# A minibinder for the ribonuclease VapC

Our target was VapC from Hyphomicrobiales, a member of a ribonuclease family known from bacterial toxin–antitoxin systems. The site was a largely helical surface with nonpolar side chains flanked by polar and acidic ones.

The target sequence, possibly a single domain: MIVLDTNVISEADKPNPNAALTQWFGRQQQQELFLCGPVVMELAYGAERYLVRSGSDRYLTTLAGLQELFRGRILDFDGRSPALTGRIRALREASGHVISVQDAMIAAICIVHGATLATRNVRDFDGLDLGLVNPFEAMA

The starting binder, 68 residues long: QFKAMLLAFMEQPARDYADDEGNVDLEALAEGLRKSGEKTLLKFLEELKEEFKQSTGPKNFMDFLRSQ

Structure prediction before any mutation:
Amino acid sequence: MIVLDTNVISEADKPNPNAALTQWFGRQQQQELFLCGPVVMELAYGAERYLVRSGSDRYLTTLAGLQELFRGRILDFDGRSPALTGRIRALREASGHVISVQDAMIAAICIVHGATLATRNVRDFDGLDLGLVNPFEAMA
Amino acid sequence: QFKAMLLAFMEQPARDYADDEGNVDLEALAEGLRKSGEKTLLKFLEELKEEFKQSTGPKNFMDFLRSQ
């Protein structure tokens, strides 16, 4: 179970995406790849802003196709995740390593499900009890 | 849009309809995707079929898919 962060999805939507990311996708199986509610929320926010700014629903259409592609593999923000999000935020704030609400929500979902997070920004999640992979980097 | 990810997602469905040489029954694959409600993958398959017809390197659809 690998949860894809927004920056992975955004890069995958480009005409000529990062080569390491392309090779990384070639090593994965569909049933192992997931989205989560906070990622869909951020994608929807960007798509709705584009509609307001441009009058085009292009990215809303893209999002609908993405949600269909990941049907049954979009993890909800429920169960133990909300309380764990609050805990992560409080501990990070107390330690001087502030984390965004969205990143804390994503991290909590991954921890609860035992999932690995695929993200460009692995450092934002340092010290949390979750697996991390940066698919933008070539395998060392 | 999402080409690398859609290629990865096409691998197992295409293999399910492939022979030992990597030739894929593309009509059976399309029907399988339609029956499972995989509209996004089905649309992508139609694009791949056209690109495969015009390709000159790969000997079969599985080789074509992996060359992308």
């Amino acid at each position: 179970m690998i949860v894809l962060d927004t920056n992975v999805i955004s890069e995958a939507d480009k005409p000529n995406p990062n080569a390491a990311l392309t090779q990384w996708f070639g090593r994965q199986q569909q049933q192992e790849l997931f989205l989560c509610g906070p990622v869909v929320m951020e994608l929807a926010y960007g798509a709705e802003r584009y509609l307001v700014r441009s009058g085009s629903d292009r990215y809303l259409t893209t999002l609908a196709g993405l949600q269909e592609l990941f049907r049954g593999r979009i993890l909800d923000f429920d169960g133990r995740s909300p309380a764990l999000t609050g805990r992560i935020r409080a501990l990070r704030e107390a330690s001087g390593h502030v984390i965004s609400v969205q990143d804390a929500m994503i991290a909590a979902i991954c921890i609860v499900h035992g999932a690995t997070l695929a993200t460009r920004n692995v450092r934002d999640f340092d010290g949390l009890d979750l697996g991390l992979v940066n698919p933008f980097e070539a395998m060392a | 849009q999402f080409k690398a990810m859609l290629l990865a997602f096409m691998e197992q469905p295409a293999r399910d309809y492939a022979d030992d040489e990597g030739n894929v029954d593309l009509e059976a694959l399309a029907e399988g995707l339609r029956k499972s409600g995989e509209k996004t993958l089905l649309k992508f398959l139609e694009e791949l079929k056209e690109e495969f017809k015009q390709s000159t390197g790969p000997k079969n659809f599985m080789d074509f898919l992996r060359s992308q």

All structures here were predicted, and every effect came from a computed rating of the interface rather than an experiment.

At the start, the binder's N-terminal loop and first helix lay across target A12, F25, L66, L69 and F70. Its third helix and the preceding loop met the target around E68. Each variant was built on the best design so far and compared with it.

## The binder's N-terminus

We begin with Q1->S/F2->I, which came out far behind in the prediction. Binder F2 had rested against target I9, A12, D13, T62 and L66, whereas isoleucine kept only D13 and L66. S1 made a backbone hydrogen bond to target D13, but binder A4 lost touch with target T22. A branched side chain probably covered this patch less well than a flat ring, although the serine may have contributed.

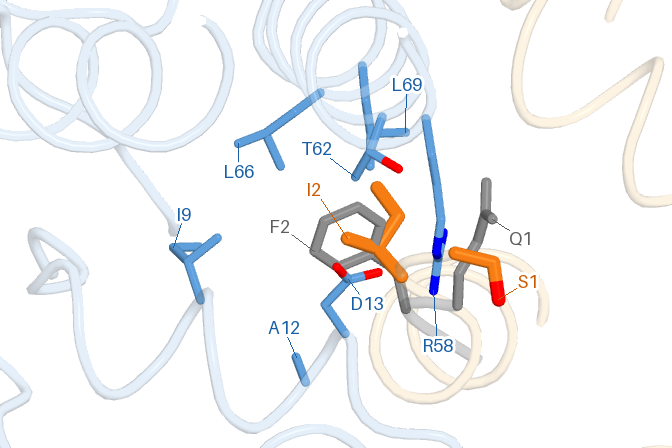
F2->I and Q1->S near target A12, D13, T62 and L66, with old side chains in gray, new ones in orange and target residues in blue. Throughout, dashed lines are the polar contacts of just the one model drawn; the text follows the consensus of the predictions, so the two can differ.

Q1->M/D63->E ranked about the same. Glutamine had only brushed target D13, and methionine made a backbone hydrogen bond to it, while binder F2 lost its backbone bond with target A12. Binder position 63 had no lasting contact either way. One bond may simply have replaced another, and the starting design stayed.

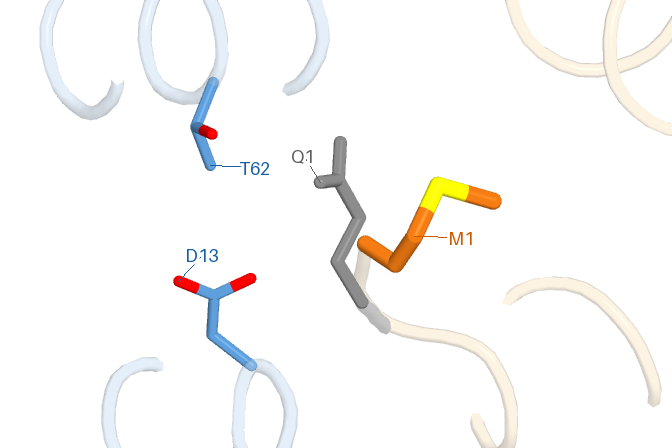
Q1->M beside target D13 and T62.

## The first helix and nearby positions

F9->T/T40->S was predicted to destabilize the complex severely. The binder could no longer be placed reliably, so only the old contacts can guide us. Binder F9 had lain against target Q30, L33, L69 and F70, and binder T40 had hydrogen-bonded to target G65 and E68. Serine retains a hydroxyl, which makes the missing ring the likelier problem, though the two were not separated.

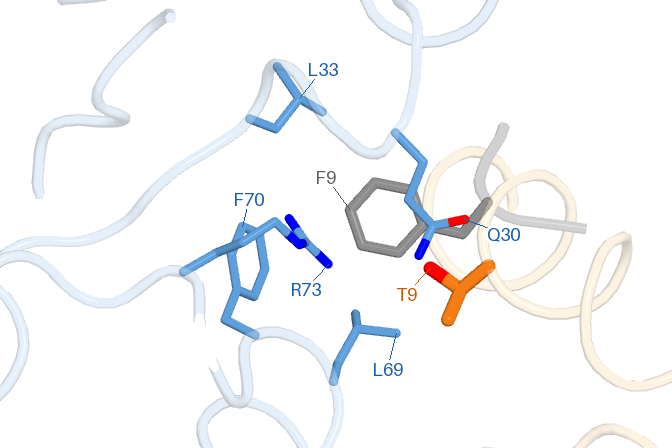
F9->T among target Q30, L33, L69 and F70.

With F9->K/E38->I, the modelled interaction got much weaker, and the binding position was again uncertain. Removing binder E38 might have relieved repulsion from target E68. However, lysine would have brought a charge into the mostly nonpolar surroundings of binder F9, plausibly at a high cost.

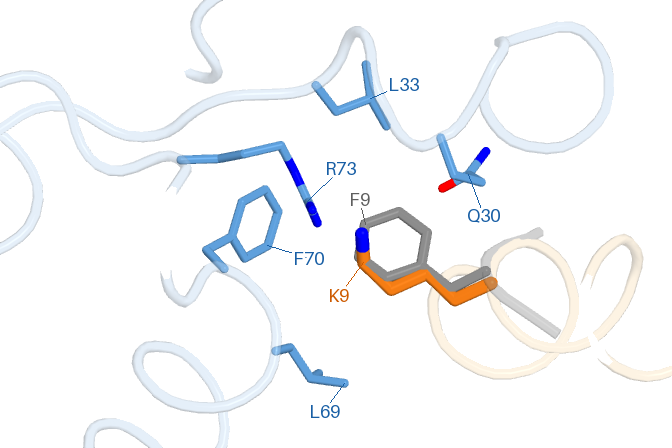
F9->K with target Q30, L33, L69 and F70.

Q1->Y/A8->D ranked far worse and gave no dependable arrangement. Binder A8 had sat against target F25, where aspartate would have to shed water without finding a charged partner. That is a reasonable suspect, but the bulky tyrosine, replacing a glutamine that grazed target D13, could also have mattered.

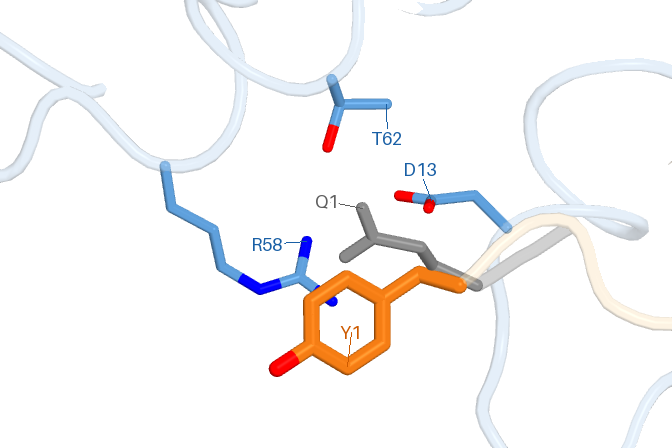
Q1->Y near target D13, R58 and T62.

M5->F/K39->V was computed to be highly unfavorable, leaving the binder's placement unresolved. Binder M5 had fitted against target F25 and F70, and a rigid ring may not have followed the path of flexible methionine. Binder K39 had only skimmed target E68, but valine also removed a positive charge beside that acid.

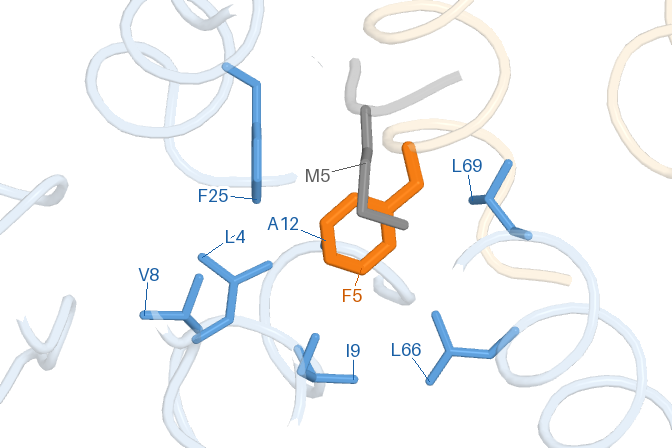
M5->F among target L4, I9, F25 and L69.

A4->G/F9->W also fell far behind, with no trustworthy model of the complex. Glycine removed the methyl group that had met target T22, and it tends to loosen helices. Tryptophan kept binder position 9 aromatic but may have been too large for the space by target L33 and L69.

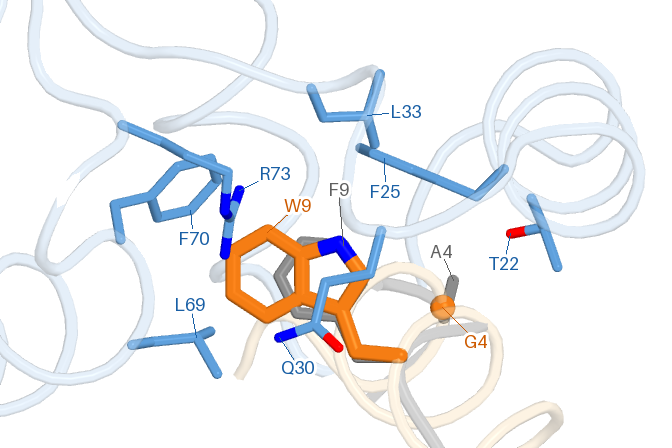
F9->W and A4->G, laid onto the earlier design's pose, with target T22, F25, L33 and L69.

## Around target T22 and E68

For A4->L/E38->I, the prediction was far worse and the docking uncertain. Leucine added bulk where alanine had met target T22, and isoleucine replaced the acid near target E68. With no reliable new contacts to inspect, the cause remained open.

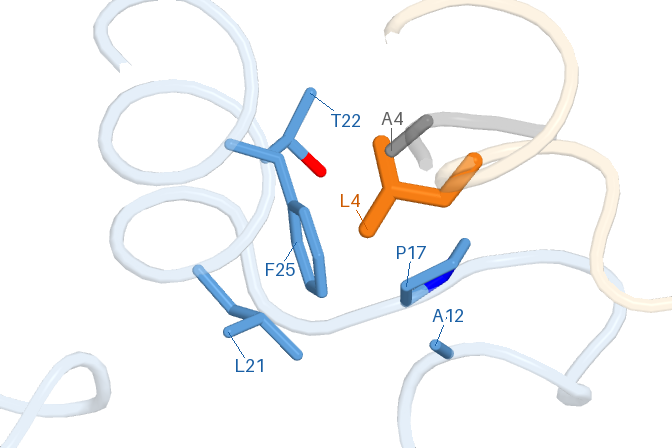
A4->L near target A12, P17, L21, T22 and F25.

A4->L/K39->N ranked worse, though by a smaller margin. Binder L4 reached target A12, P17 and F25 in place of T22, and N39 hydrogen-bonded to target E68. Binder M5 gained target I9 and A12, while binder F2 moved its backbone bond from target A12 to D13. These contacts do not explain the decline. Since this variant shared its leucine with the previous one, E38->I appeared more costly than K39->N.

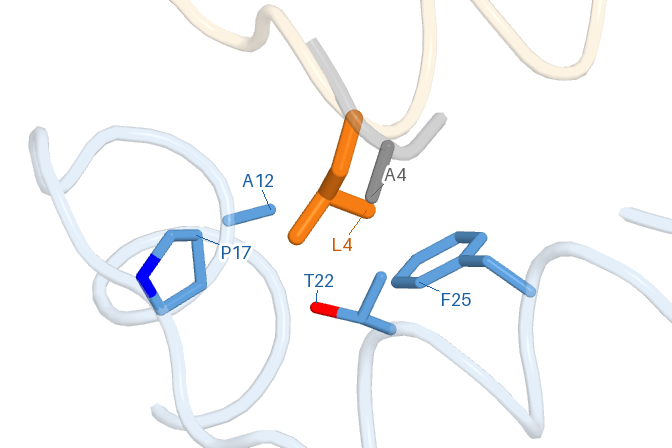
A4->L with target A12, P17, T22 and F25.

K3->R/A4->I came out ahead in the prediction and became the best design so far. Binder I4 kept target T22 and extended to A12, P17, L21 and F25, while R3, like the lysine, only grazed target A12. Binder E38 gained a hydrogen bond to target Q30, and binder F2 lost its backbone bond with target A12.

Fuller coverage of this nonpolar patch was the likely benefit. Shape may have mattered too, because leucine had missed target L21 and T22. Neither mutation was tested alone, however.

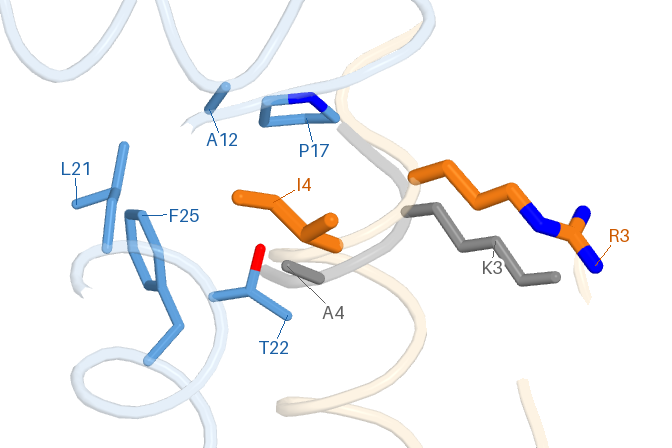
A4->I and K3->R beside target A12, P17, L21, T22 and F25.

## The two ends of the first helix

F2->Y/P13->H was predicted to stabilize the complex further, and both mutations were carried forward. Binder Y2 kept a ring against target A12, T62 and L66, gave up close contact with I9 and made a backbone hydrogen bond to D13.

At the far end, binder P13 had made no lasting contact, but histidine hydrogen-bonded to target Q30. Binder Q12 also bonded to the backbone of target Q28 and Q30, although binder F9 lost target F70. Replacing proline may have let the helix settle against this polar loop, but either mutation could have supplied the gain.

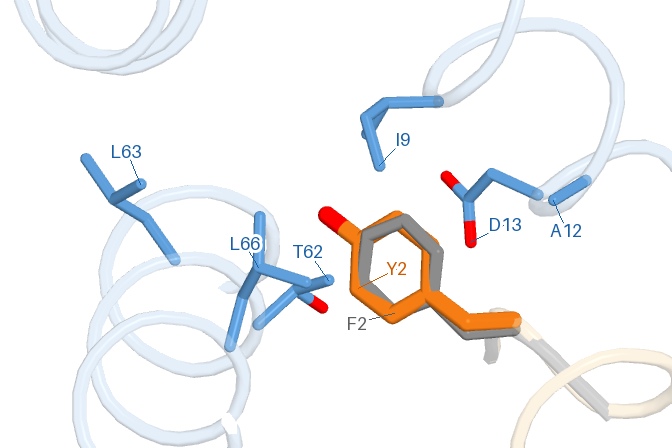
F2->Y among target I9, A12, D13, T62 and L66.

## The acidic flanks and target Q30

L6->E/K39->E was computed to be strongly unfavorable. Binder L6 had leaned on target L69, which glutamate hardly reached. Binder K39 by now lay against target E68 with a backbone hydrogen bond, and E39 lost that bond while bringing like charges together. Binder Y2 also lost its bond to target D13, though binder M5 gained target I9. Lost nonpolar contact and charge repulsion could both have contributed.

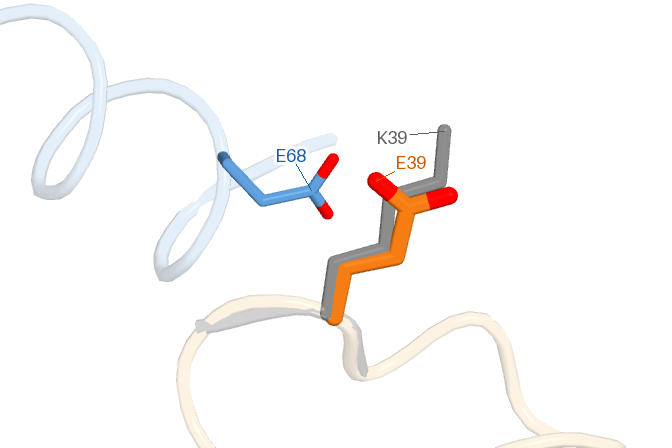
K39->E beside target E68.

Q1->M/D16->K left the modelled interaction essentially unchanged and was not kept. Binder Q1 now rested on target T62, and methionine traded that for a backbone hydrogen bond to target D13. Binder position 16 had no persistent contact with either charge. Once again, methionine seemed tolerated at the terminus.

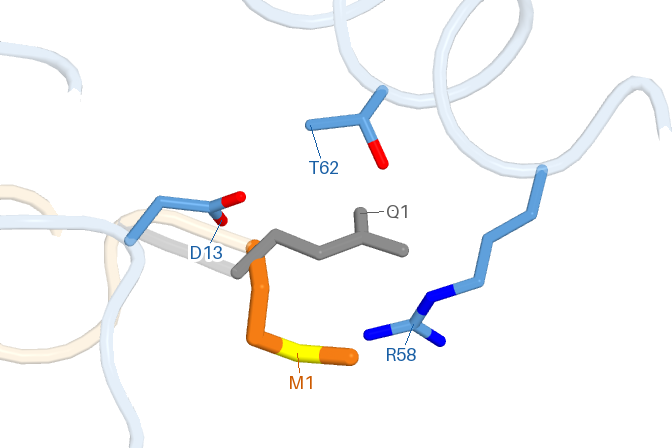
Q1->M near target D13, R58 and T62.

Q1->I/E38->D came out far behind in the prediction. Binder I1 left target T62 and only brushed D13. Binder D38 kept the negative charge but lost the hydrogen bond to target Q30, remaining in slight contact with Q30 and E68. Aspartate is one methylene shorter than glutamate, so reach may have been the difficulty, alongside the change at the terminus.

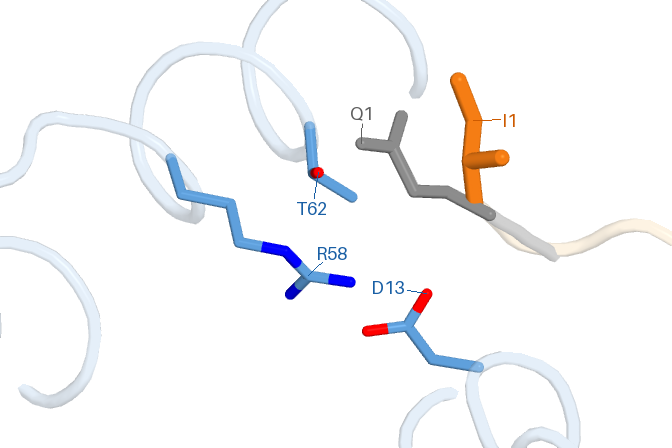
Q1->I with target D13, R58 and T62.

Under I4->A/E38->L, the modelled interaction became much weaker. Alanine shrank the broad contact of binder I4 back to target T22 alone, and leucine could not hydrogen-bond to target Q30. Binder K39 and T40 also loosened against target E68 and L69, respectively. The result fitted a role for both mutated positions without telling us which mattered more.

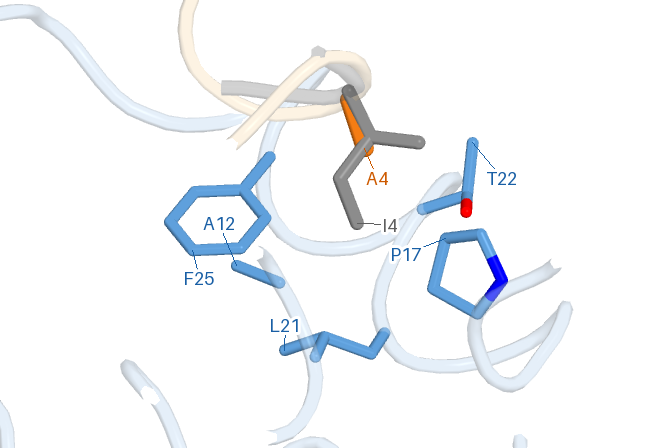
I4->A near target A12, P17, L21, T22 and F25.

F9->Y/E38->K ranked far worse. Tyrosine touched the same target residues as phenylalanine, Q30, L33 and L69, though its hydroxyl may have been awkward to bury. Binder K38 lost the bond to target Q30 and scarcely met E68 despite their opposite charges, while binder T40 slipped from target L69. The lost bond offered the more visible explanation, but the tyrosine could not be excluded.

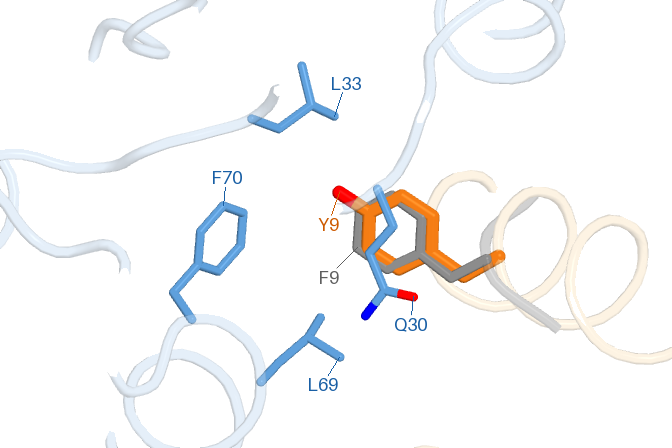
F9->Y among target Q30, L33, L69 and F70.

## The whole interface

The best design overall carried F2->Y/K3->R/A4->I/P13->H. It ranked far better than the start, and its interface was predicted with confidence.

Its sequence: QYRIMLLAFMEQHARDYADDEGNVDLEALAEGLRKSGEKTLLKFLEELKEEFKQSTGPKNFMDFLRSQ

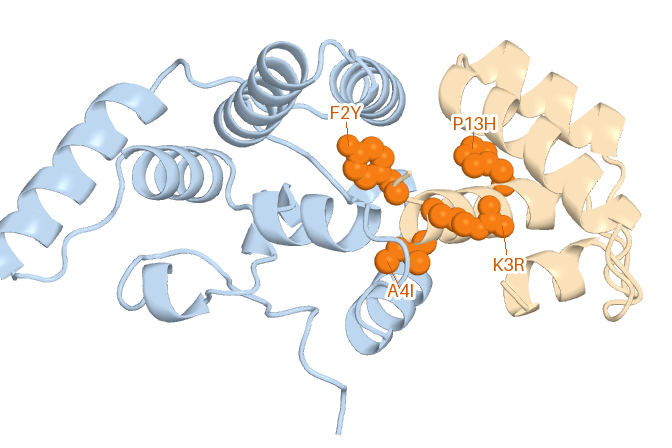
The final complex, with the target in pale blue, the binder in pale orange and side chains that differ from the start as orange spheres.

So what does this target want? With the caution that mutations always came in pairs, the predictions favored a nonpolar binder face. It had an aromatic ring at position 2 against target A12, T62 and L66, and isoleucine at 4 among target P17, L21, T22 and F25. Binder M5 and a small A8 met target F25, L6 met target L69, and phenylalanine at 9 lay between target L33 and L69.

Around that face, the predictions favored hydrogen-bonding side chains. Binder Q12, H13 and a full-length glutamate at 38 engaged the target around Q30, while binder K39 and T40 held target E68, with L41 against target L69.

They argued against charges at binder positions 6, 8 and 9, a ring at 5 and an acid at 39. Every variant that replaced binder F9 or E38 fell far behind, even with a close chemical relative, so the predictions favored keeping both.